Target: DUF6894 domain-containing protein, from *Pararoseomonas indoligenes*

Target sequence: MARYFFDKFNSIEHVRDEVGLELPHRDAARQTSQVLLADMPRGKFPDGARREFVVDVRDELGLLIYTCRLSFVGRWLDHTVPPLGNRAVPASE

Starting binder sequence: SPPKTIYELVFTEYASDEELSEEAARRAHRLFYRVLKEPFFSEEDAELLLEAIYGDPETTYVEKEMPDGTLVEYERLSDGTQRLRIIR

In silico complex, binder last:
Amino acid sequence: MARYFFDKFNSIEHVRDEVGLELPHRDAARQTSQVLLADMPRGKFPDGARREFVVDVRDELGLLIYTCRLSFVGRWLDHTVPPLGNRAVPASE
Amino acid sequence: SPPKTIYELVFTEYASDEELSEEAARRAHRLFYRVLKEPFFSEEDAELLLEAIYGDPETTYVEKEMPDGTLVEYERLSDGTQRLRIIR
Repeated sequence: MARYFFDKFNSIEHVRDEVGLELPHRDAARQTSQVLLADMPRGKFPDGARREFVVDVRDELGLLIYTCRLSFVGRWLDHTVPPLGNRAVPASE
Repeated sequence: SPPKTIYELVFTEYASDEELSEEAARRAHRLFYRVLKEPFFSEEDAELLLEAIYGDPETTYVEKEMPDGTLVEYERLSDGTQRLRIIR
């Protein structure tokens, strides 16, 4: 068992974890950080806005041992001719 | 036809020990499930999509048409970055 700290970053704020969690090993901390990352968007995607979410894992010595990031963007890109944007997989209709 | 919207989600991870565990794909399964349900897919369709992506850990690319007609492209890049595009 060791204590791991999970710092959270979004587009607006940074939250440093001063409490931490007791976990059996660093891979458990990696898994925990990914669960935390998934919950940060709160189940909604912004229309047309870009968002970034980051979780950093620190160990008891304060060392950064793992980081994960989720970025999200939605944009109009229909049949716009390259190179005006990404090309989507063809859709029916 | 009406314009479509492309939604792009990009997941990136980095570990100090330089090598990601081979379970990285399975752990990301839970992340994408929580992010994709409700705004894009029912729980059932989200599970169907994620089984197509993560049912085989060696999978690095998926194209799928979902039951509702939504098109999905998944790619795992050489640096471990995972990219999911949803066209609807």

All structures and binding outcomes here are computed, not measured: interfaces were generated by a model, and the effect of each change was predicted by scoring them.

### Variant 1: F11W/R27N

Phe11 sits mid-way along the binder's first strand and packs on target Gln34, Leu37 and Cys68. Arg27, on the first helix, forms a salt bridge with target Asp27, but lies near the like-charged target Arg30. Adding F11W/R27N to the binder should make binding no different, so the starting design remains the incumbent. Trp11 keeps all three of Phe11's contacts and adds target Arg69, while Asn27 only grazes Arg30, Gln31 and Gln34. The broader aromatic contact may offset the lost salt bridge, though the pair cannot be separated.

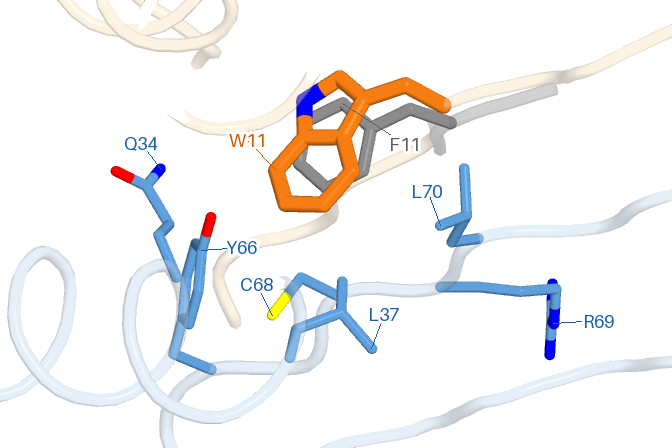
F11W on the binder's first strand, with target residues Gln34, Leu37 and Cys68 among those drawn (old side chain gray, new one orange, target blue). Dashes in these pictures mark polar contacts in a single prediction; the text counts only contacts that most of the models share.

### Variant 2: V10N

Val10 is the next residue back on the same strand. Its backbone hydrogen-bonds with the backbone of target Ser71, and its side chain has no listed contact. Relative to the incumbent, V10N is predicted to make the interaction with the target stronger, and it is carried forward. Asn10 keeps the backbone pairing and adds a side-chain hydrogen bond to Ser71. A polar side chain probably suits this serine better than an aliphatic one does.

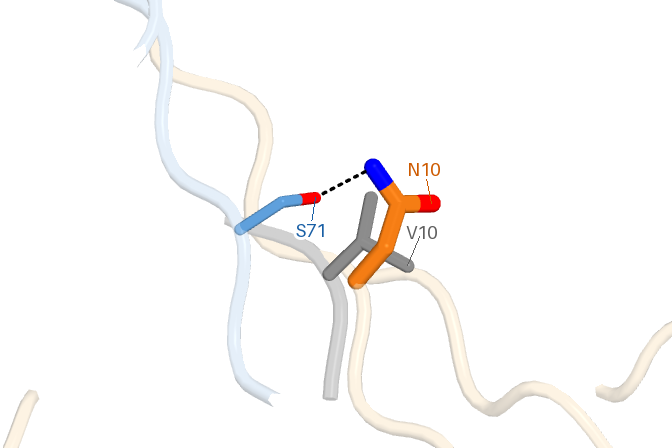
V10N beside target Ser71.

### Variant 3: P2K/P3F

Both prolines lie in the loop before the first strand. Pro2 has no steady contact with the target, whereas Pro3 packs on target Trp76. Against the incumbent, P2K/P3F likely ties on binding, and the incumbent stays. Lys2 also finds no steady partner. Phe3 leaves Trp76 for target Leu77 and Asp78, and the neighboring Thr5 loses its packing on target Arg75. The new aromatic contact may simply replace what is given up.

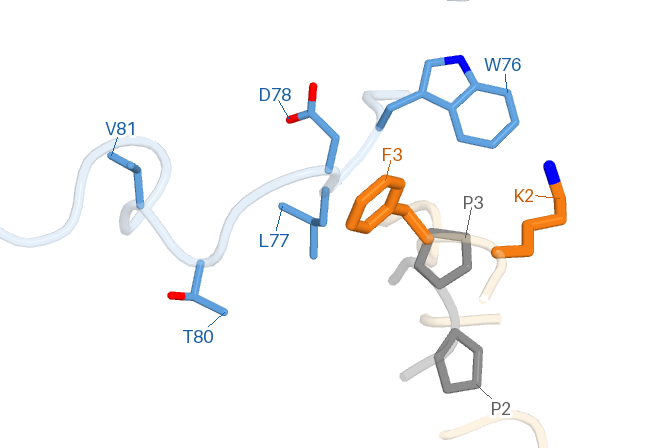
P2K and P3F near target Trp76, Leu77 and Asp78.

### Variant 4: E13N/A15G

Glu13, near the end of the first strand, forms a salt bridge with target Arg30, hydrogen-bonds to target Gln34 and Tyr66, and packs on Tyr66 and Cys68. Ala15 only brushes target Ile65 and Tyr66. Predicted affinity after E13N/A15G stands far below that of the incumbent, which is kept. The model no longer places this variant reliably on the target, so its new contacts cannot be read. Asparagine is shorter than glutamate and uncharged, so it could not keep the salt bridge to Arg30; how much the glycine contributes is unknown.

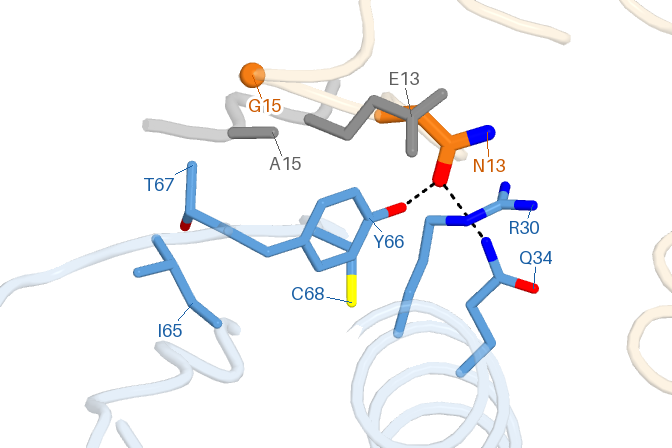
E13N and A15G, with target Arg30, Gln34, Tyr66 and Cys68 among the residues drawn.

### Variant 5: E38R/P39Y

These neighbors sit toward the end of the first helix. Glu38 forms a salt bridge with target Arg42, and Pro39 packs on target Phe45. Binding after E38R/P39Y is predicted to be much stronger, and both substitutions are carried forward. Arg38 forms a salt bridge with target Asp39, and its side chain hydrogen-bonds to the backbone of target Ala38 and Pro41. Tyr39 packs on Pro41, Lys44 and Phe45, and its side chain hydrogen-bonds to the backbone of Gly43. Two larger side chains that can both pack and hydrogen-bond likely suit this loop, but the gain belongs to the pair.

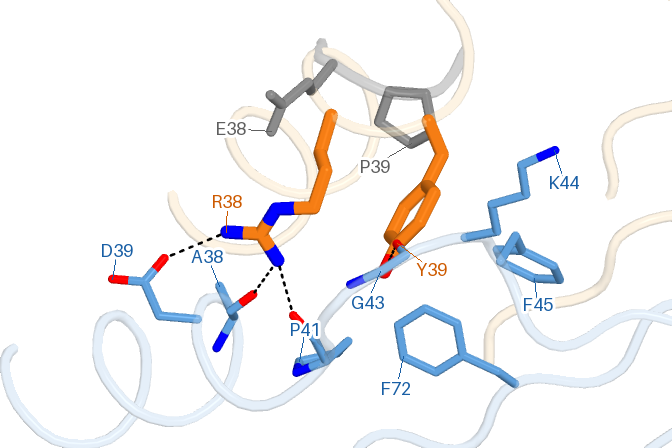
E38R and P39Y against target Asp39, Pro41, Gly43, Lys44 and Phe45.

### Variant 6: L9I/R27N

Leu9, on the first strand, packs on target Phe45 and Phe72. Arg27, on the helix, now barely reaches target Gln34. Adding L9I/R27N to the binder should make binding tighter, and both substitutions are carried forward. Ile9 packs on the same two phenylalanines, and Asn27 lightly touches Arg30 and Gln34. Removing a positive charge near target Arg30 may help, but the contacts change too little to settle the cause.

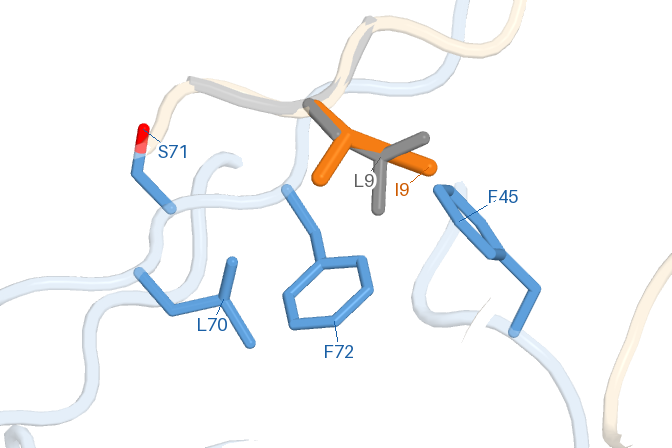
L9I beside target Phe45 and Phe72.

### Variant 7: I6E/L31V

Ile6, early in the first strand, pairs through its backbone with target Arg75 and packs on target Leu77. Leu31, on the helix, packs on target Gln34 and Leu37. Relative to the incumbent, I6E/L31V is predicted to make the interaction with the target stronger, and both substitutions are carried forward. Glu6 keeps both of Ile6's contacts, while Val31 packs on Gln34 and Leu70. Elsewhere, the binder's Glu18 gains a salt bridge with target Arg30, and Asn27 hydrogen-bonds to Gln34. Placing a negative charge near Arg75 may also help, although no salt bridge forms there.

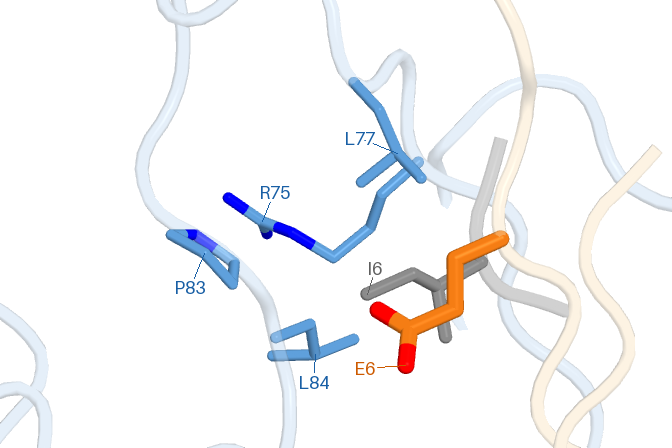
I6E near target Arg75 and Leu77.

### Variant 8: R34Y

Arg34, on the helix, packs on target Val35 and Ala38. Against the incumbent, R34Y likely loses on binding, and the incumbent stays. Tyr34 packs on the same two residues, so its own contacts do not explain the drop. Elsewhere, Ile9 no longer packs on target Phe45, and Glu18 loses its salt bridge with target Arg30. Losing a positive charge near the acidic target Asp39 may also count.

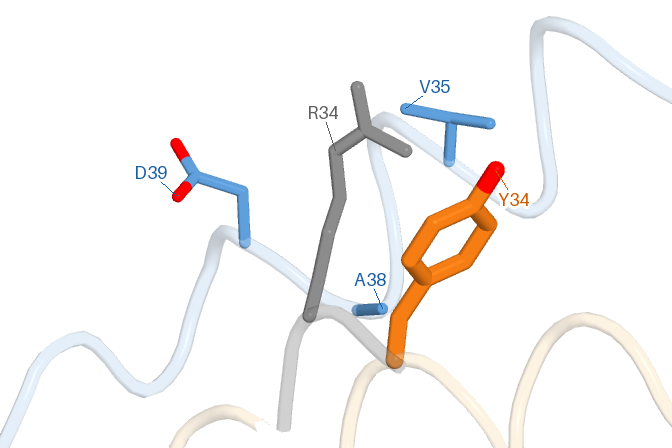
R34Y over target Val35 and Ala38, with Asp39 nearby.

### Variant 9: E8M/R30S

Glu8, on the first strand, pairs through its backbone with target Val73 and also packs on it. The binder's Arg30, on the helix, packs on target Gln31 and Val35 and hydrogen-bonds to Gln34. Predicted affinity after E8M/R30S stands far below that of the incumbent, which is kept. Met8 retains the backbone pairing but not the packing, and Ser30 barely touches Gln34. Serine is probably too small to replace the arginine's contacts, though the share due to E8M is unresolved.

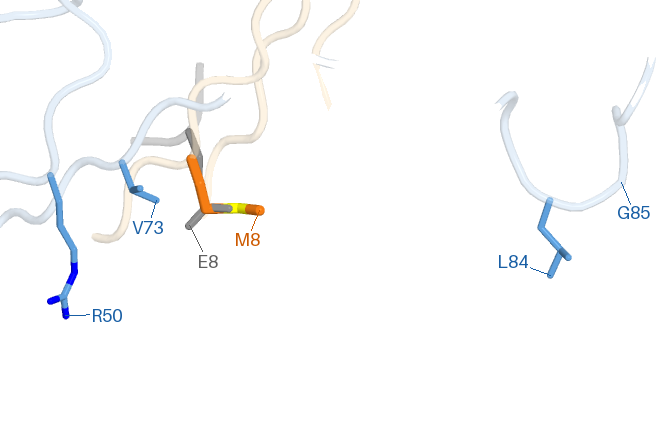
E8M beside target Val73, with Arg50 also drawn.

### Variant 10: L77P/I87V

The binder's Leu77, on its third strand, has no steady contact with the target. Ile87, on the fourth strand, packs on the target's own Leu77. Binding after L77P/I87V is predicted to be the same, and the incumbent stays. Pro77 remains without a steady contact, and Val87 still packs on target Leu77. Valine and isoleucine are similar aliphatic side chains, which fits the lack of change.

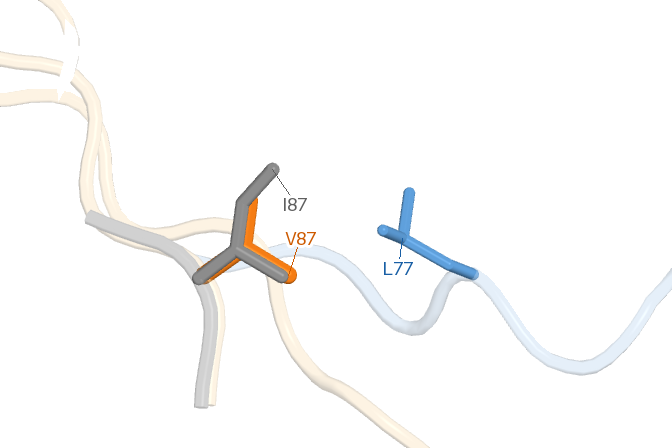
I87V against target Leu77.

### Variant 11: N10D/R85L

Asn10 pairs with target Ser71 through its backbone and also hydrogen-bonds to it through its side chain. Arg85, on the fourth strand, only grazes target Leu84. Adding N10D/R85L to the binder should make binding no different, and the incumbent stays. Asp10 keeps the backbone pairing but loses the side-chain bond, while Leu85 packs on Leu84. The new hydrophobic contact may make up for the lost hydrogen bond.

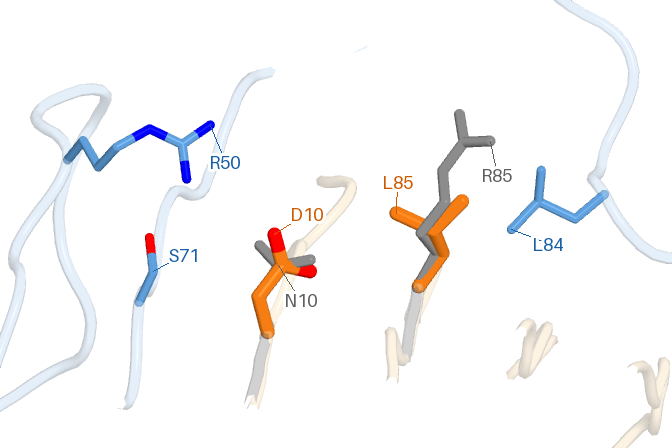
N10D and R85L near target Ser71 and Leu84, with the old binder laid onto the new pose.

### Variant 12: F11W/N27Y

Phe11 now packs on target Leu37 and Cys68, and Asn27 both packs on and hydrogen-bonds to target Gln34. Relative to the incumbent, F11W/N27Y is predicted to make the interaction with the target far weaker, and it is not adopted. Trp11 packs only on Gln34, and Tyr27 merely brushes Gln31 and Gln34. The binder's Arg30 also loses its hydrogen bond to Gln34. Two bulkier aromatics may crowd this region. F11W looked neutral alongside R27N, so tryptophan alone cannot be blamed.

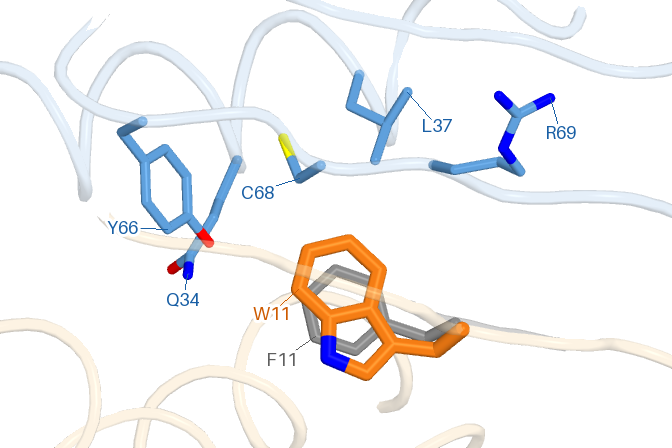
F11W with target Gln34, Leu37 and Cys68 among the residues drawn.

### Variant 13: Y7I

Tyr7, on the first strand, packs on target Phe45. Against the incumbent, Y7I likely ties on binding, and the incumbent stays. Ile7 makes only light contact with target Phe72, Val73 and Gly74, and Ile9 also stops packing on Phe45. The tie suggests that the tyrosine's aromatic contact adds little here, perhaps because Tyr39 still covers Phe45.

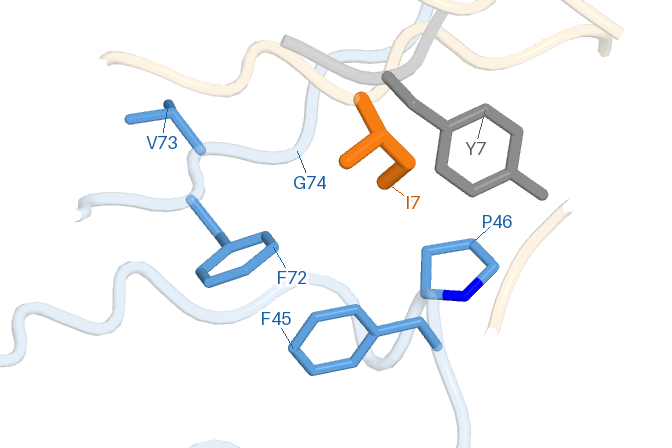
Y7I near target Phe45, Phe72, Val73 and Gly74.

### Variant 14: A15S/E18G

Ala15, at the end of the first strand, brushes target Ile65 and Tyr66. Glu18, in the following loop, forms a salt bridge with target Arg30. Predicted affinity after A15S/E18G stands level with that of the incumbent, which stays. Ser15 makes only light contacts, and Gly18 has no steady one. The neighboring Asp17, however, forms a salt bridge with Arg30, which may compensate for the missing glutamate.

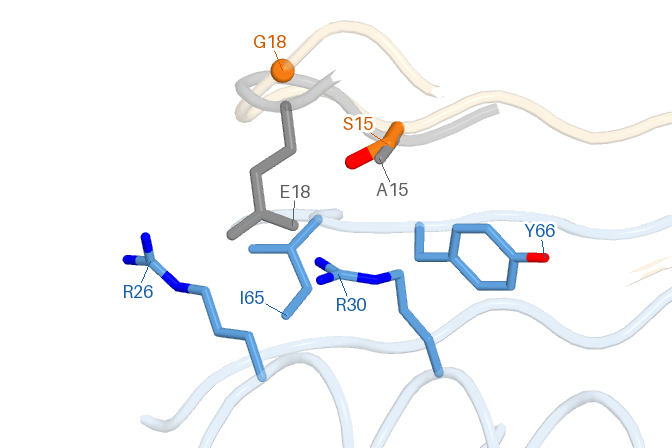
A15S and E18G near target Arg30, Ile65 and Tyr66.

### Variant 15: P3A/L20I

Pro3, in the opening loop, packs on target Trp76, and Leu20, in the loop before the helix, barely meets target Tyr66. Binding after P3A/L20I is predicted to be the same, and the incumbent stays. Ala3 still packs on Trp76, and Ile20 now packs on Tyr66. Both exchanges keep small or aliphatic side chains in place, consistent with a neutral result.

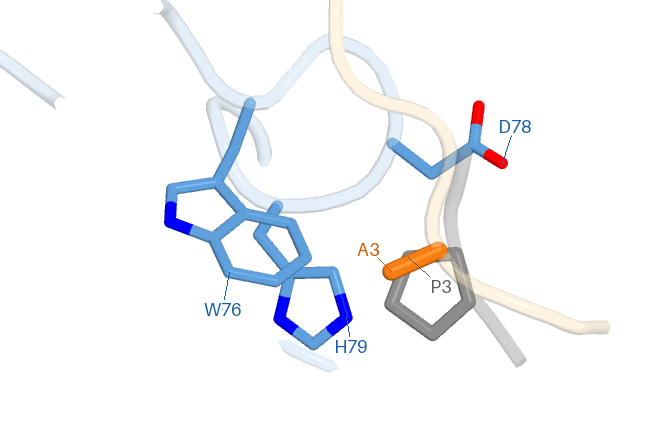
P3A beside target Trp76.

### Variant 16: F11L/V35H

Phe11 packs on target Leu37 and Cys68, and the binder's Val35, on the helix, packs on target Ala38 and Phe72. Adding F11L/V35H to the binder should make binding far weaker, and the incumbent stays. Leu11 only grazes Leu37 and Arg69. His35 packs on Ala38, Pro41 and Leu70 and hydrogen-bonds to the backbone of Ala38, but gives up Phe72. Losing an aromatic side chain at 11 and placing a polar one at 35 both plausibly hurt this greasy patch; their shares are unknown.

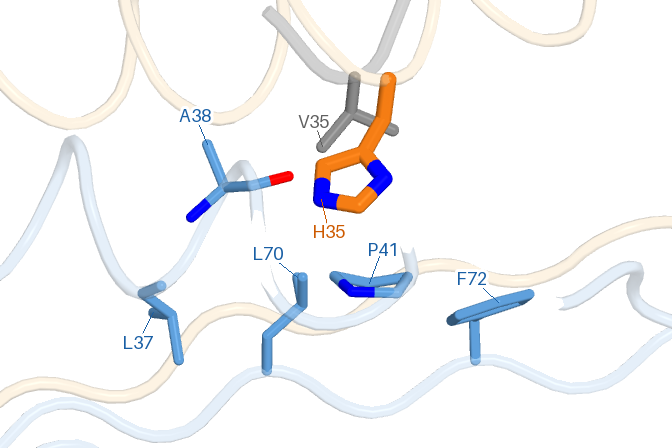
V35H against target Ala38, Pro41, Leu70 and Phe72.

### Final design

The overall best is the variant 7 design, which carries I6E, L9I, V10N, R27N, L31V, E38R and P39Y. Its predicted binding is far stronger than that of the starting design.

Final binder sequence: SPPKTEYEINFTEYASDEELSEEAARNAHRVFYRVLKRYFFSEEDAELLLEAIYGDPETTYVEKEMPDGTLVEYERLSDGTQRLRIIR

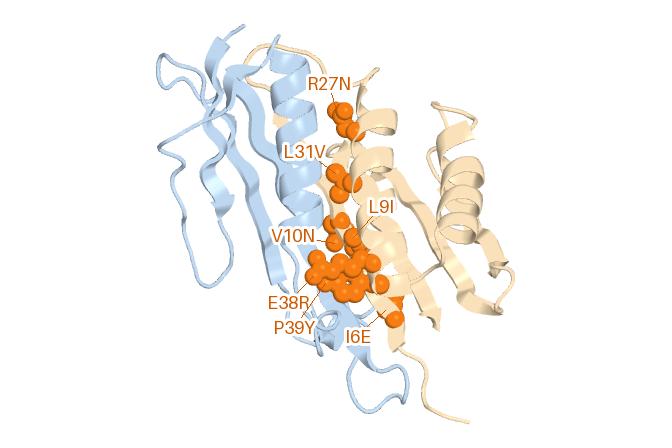
The whole final complex, with the target pale blue, the binder pale orange and the side chains that differ from the start shown as orange spheres.

### What this target wants from a binder

The predictions favor a first strand that pairs through its backbone with target residues 65 to 75, backed by a helix over Gln34, Ala38 and Phe45. On the strand, position 9 suits an aliphatic side chain against Phe45 and Phe72. Position 10 favors asparagine over valine beside Ser71; aspartate was tolerated when paired with R85L. Glutamate works at 6 near Arg75, though it was tested only with L31V. Phenylalanine is the safest choice at 11: tryptophan was neutral in one pairing and poor in another, and leucine was poor alongside V35H. Glutamate at 13 is best kept, with the caveat that its replacement came with A15G.

On the helix, arginine at 38 and tyrosine at 39 form the most favorable pair, reaching Asp39 and the loop from Pro41 to Phe45. Arginine is preferred to tyrosine at 34. Arginine at 30 and valine at 35 also look worth keeping, though each was changed only alongside another residue. Asparagine serves well at 27, where a bulky tyrosine is a risk.

Positions 2, 3, 7, 15, 18, 20, 77, 85 and 87 tolerated the changes tried, mostly in pairs, so they offer room for other needs. What to avoid is trimming the long polar side chains that reach Gln34 and Arg30, crowding the helix opposite Gln34, or putting polar groups against the greasy patch around Ala38 and Phe72.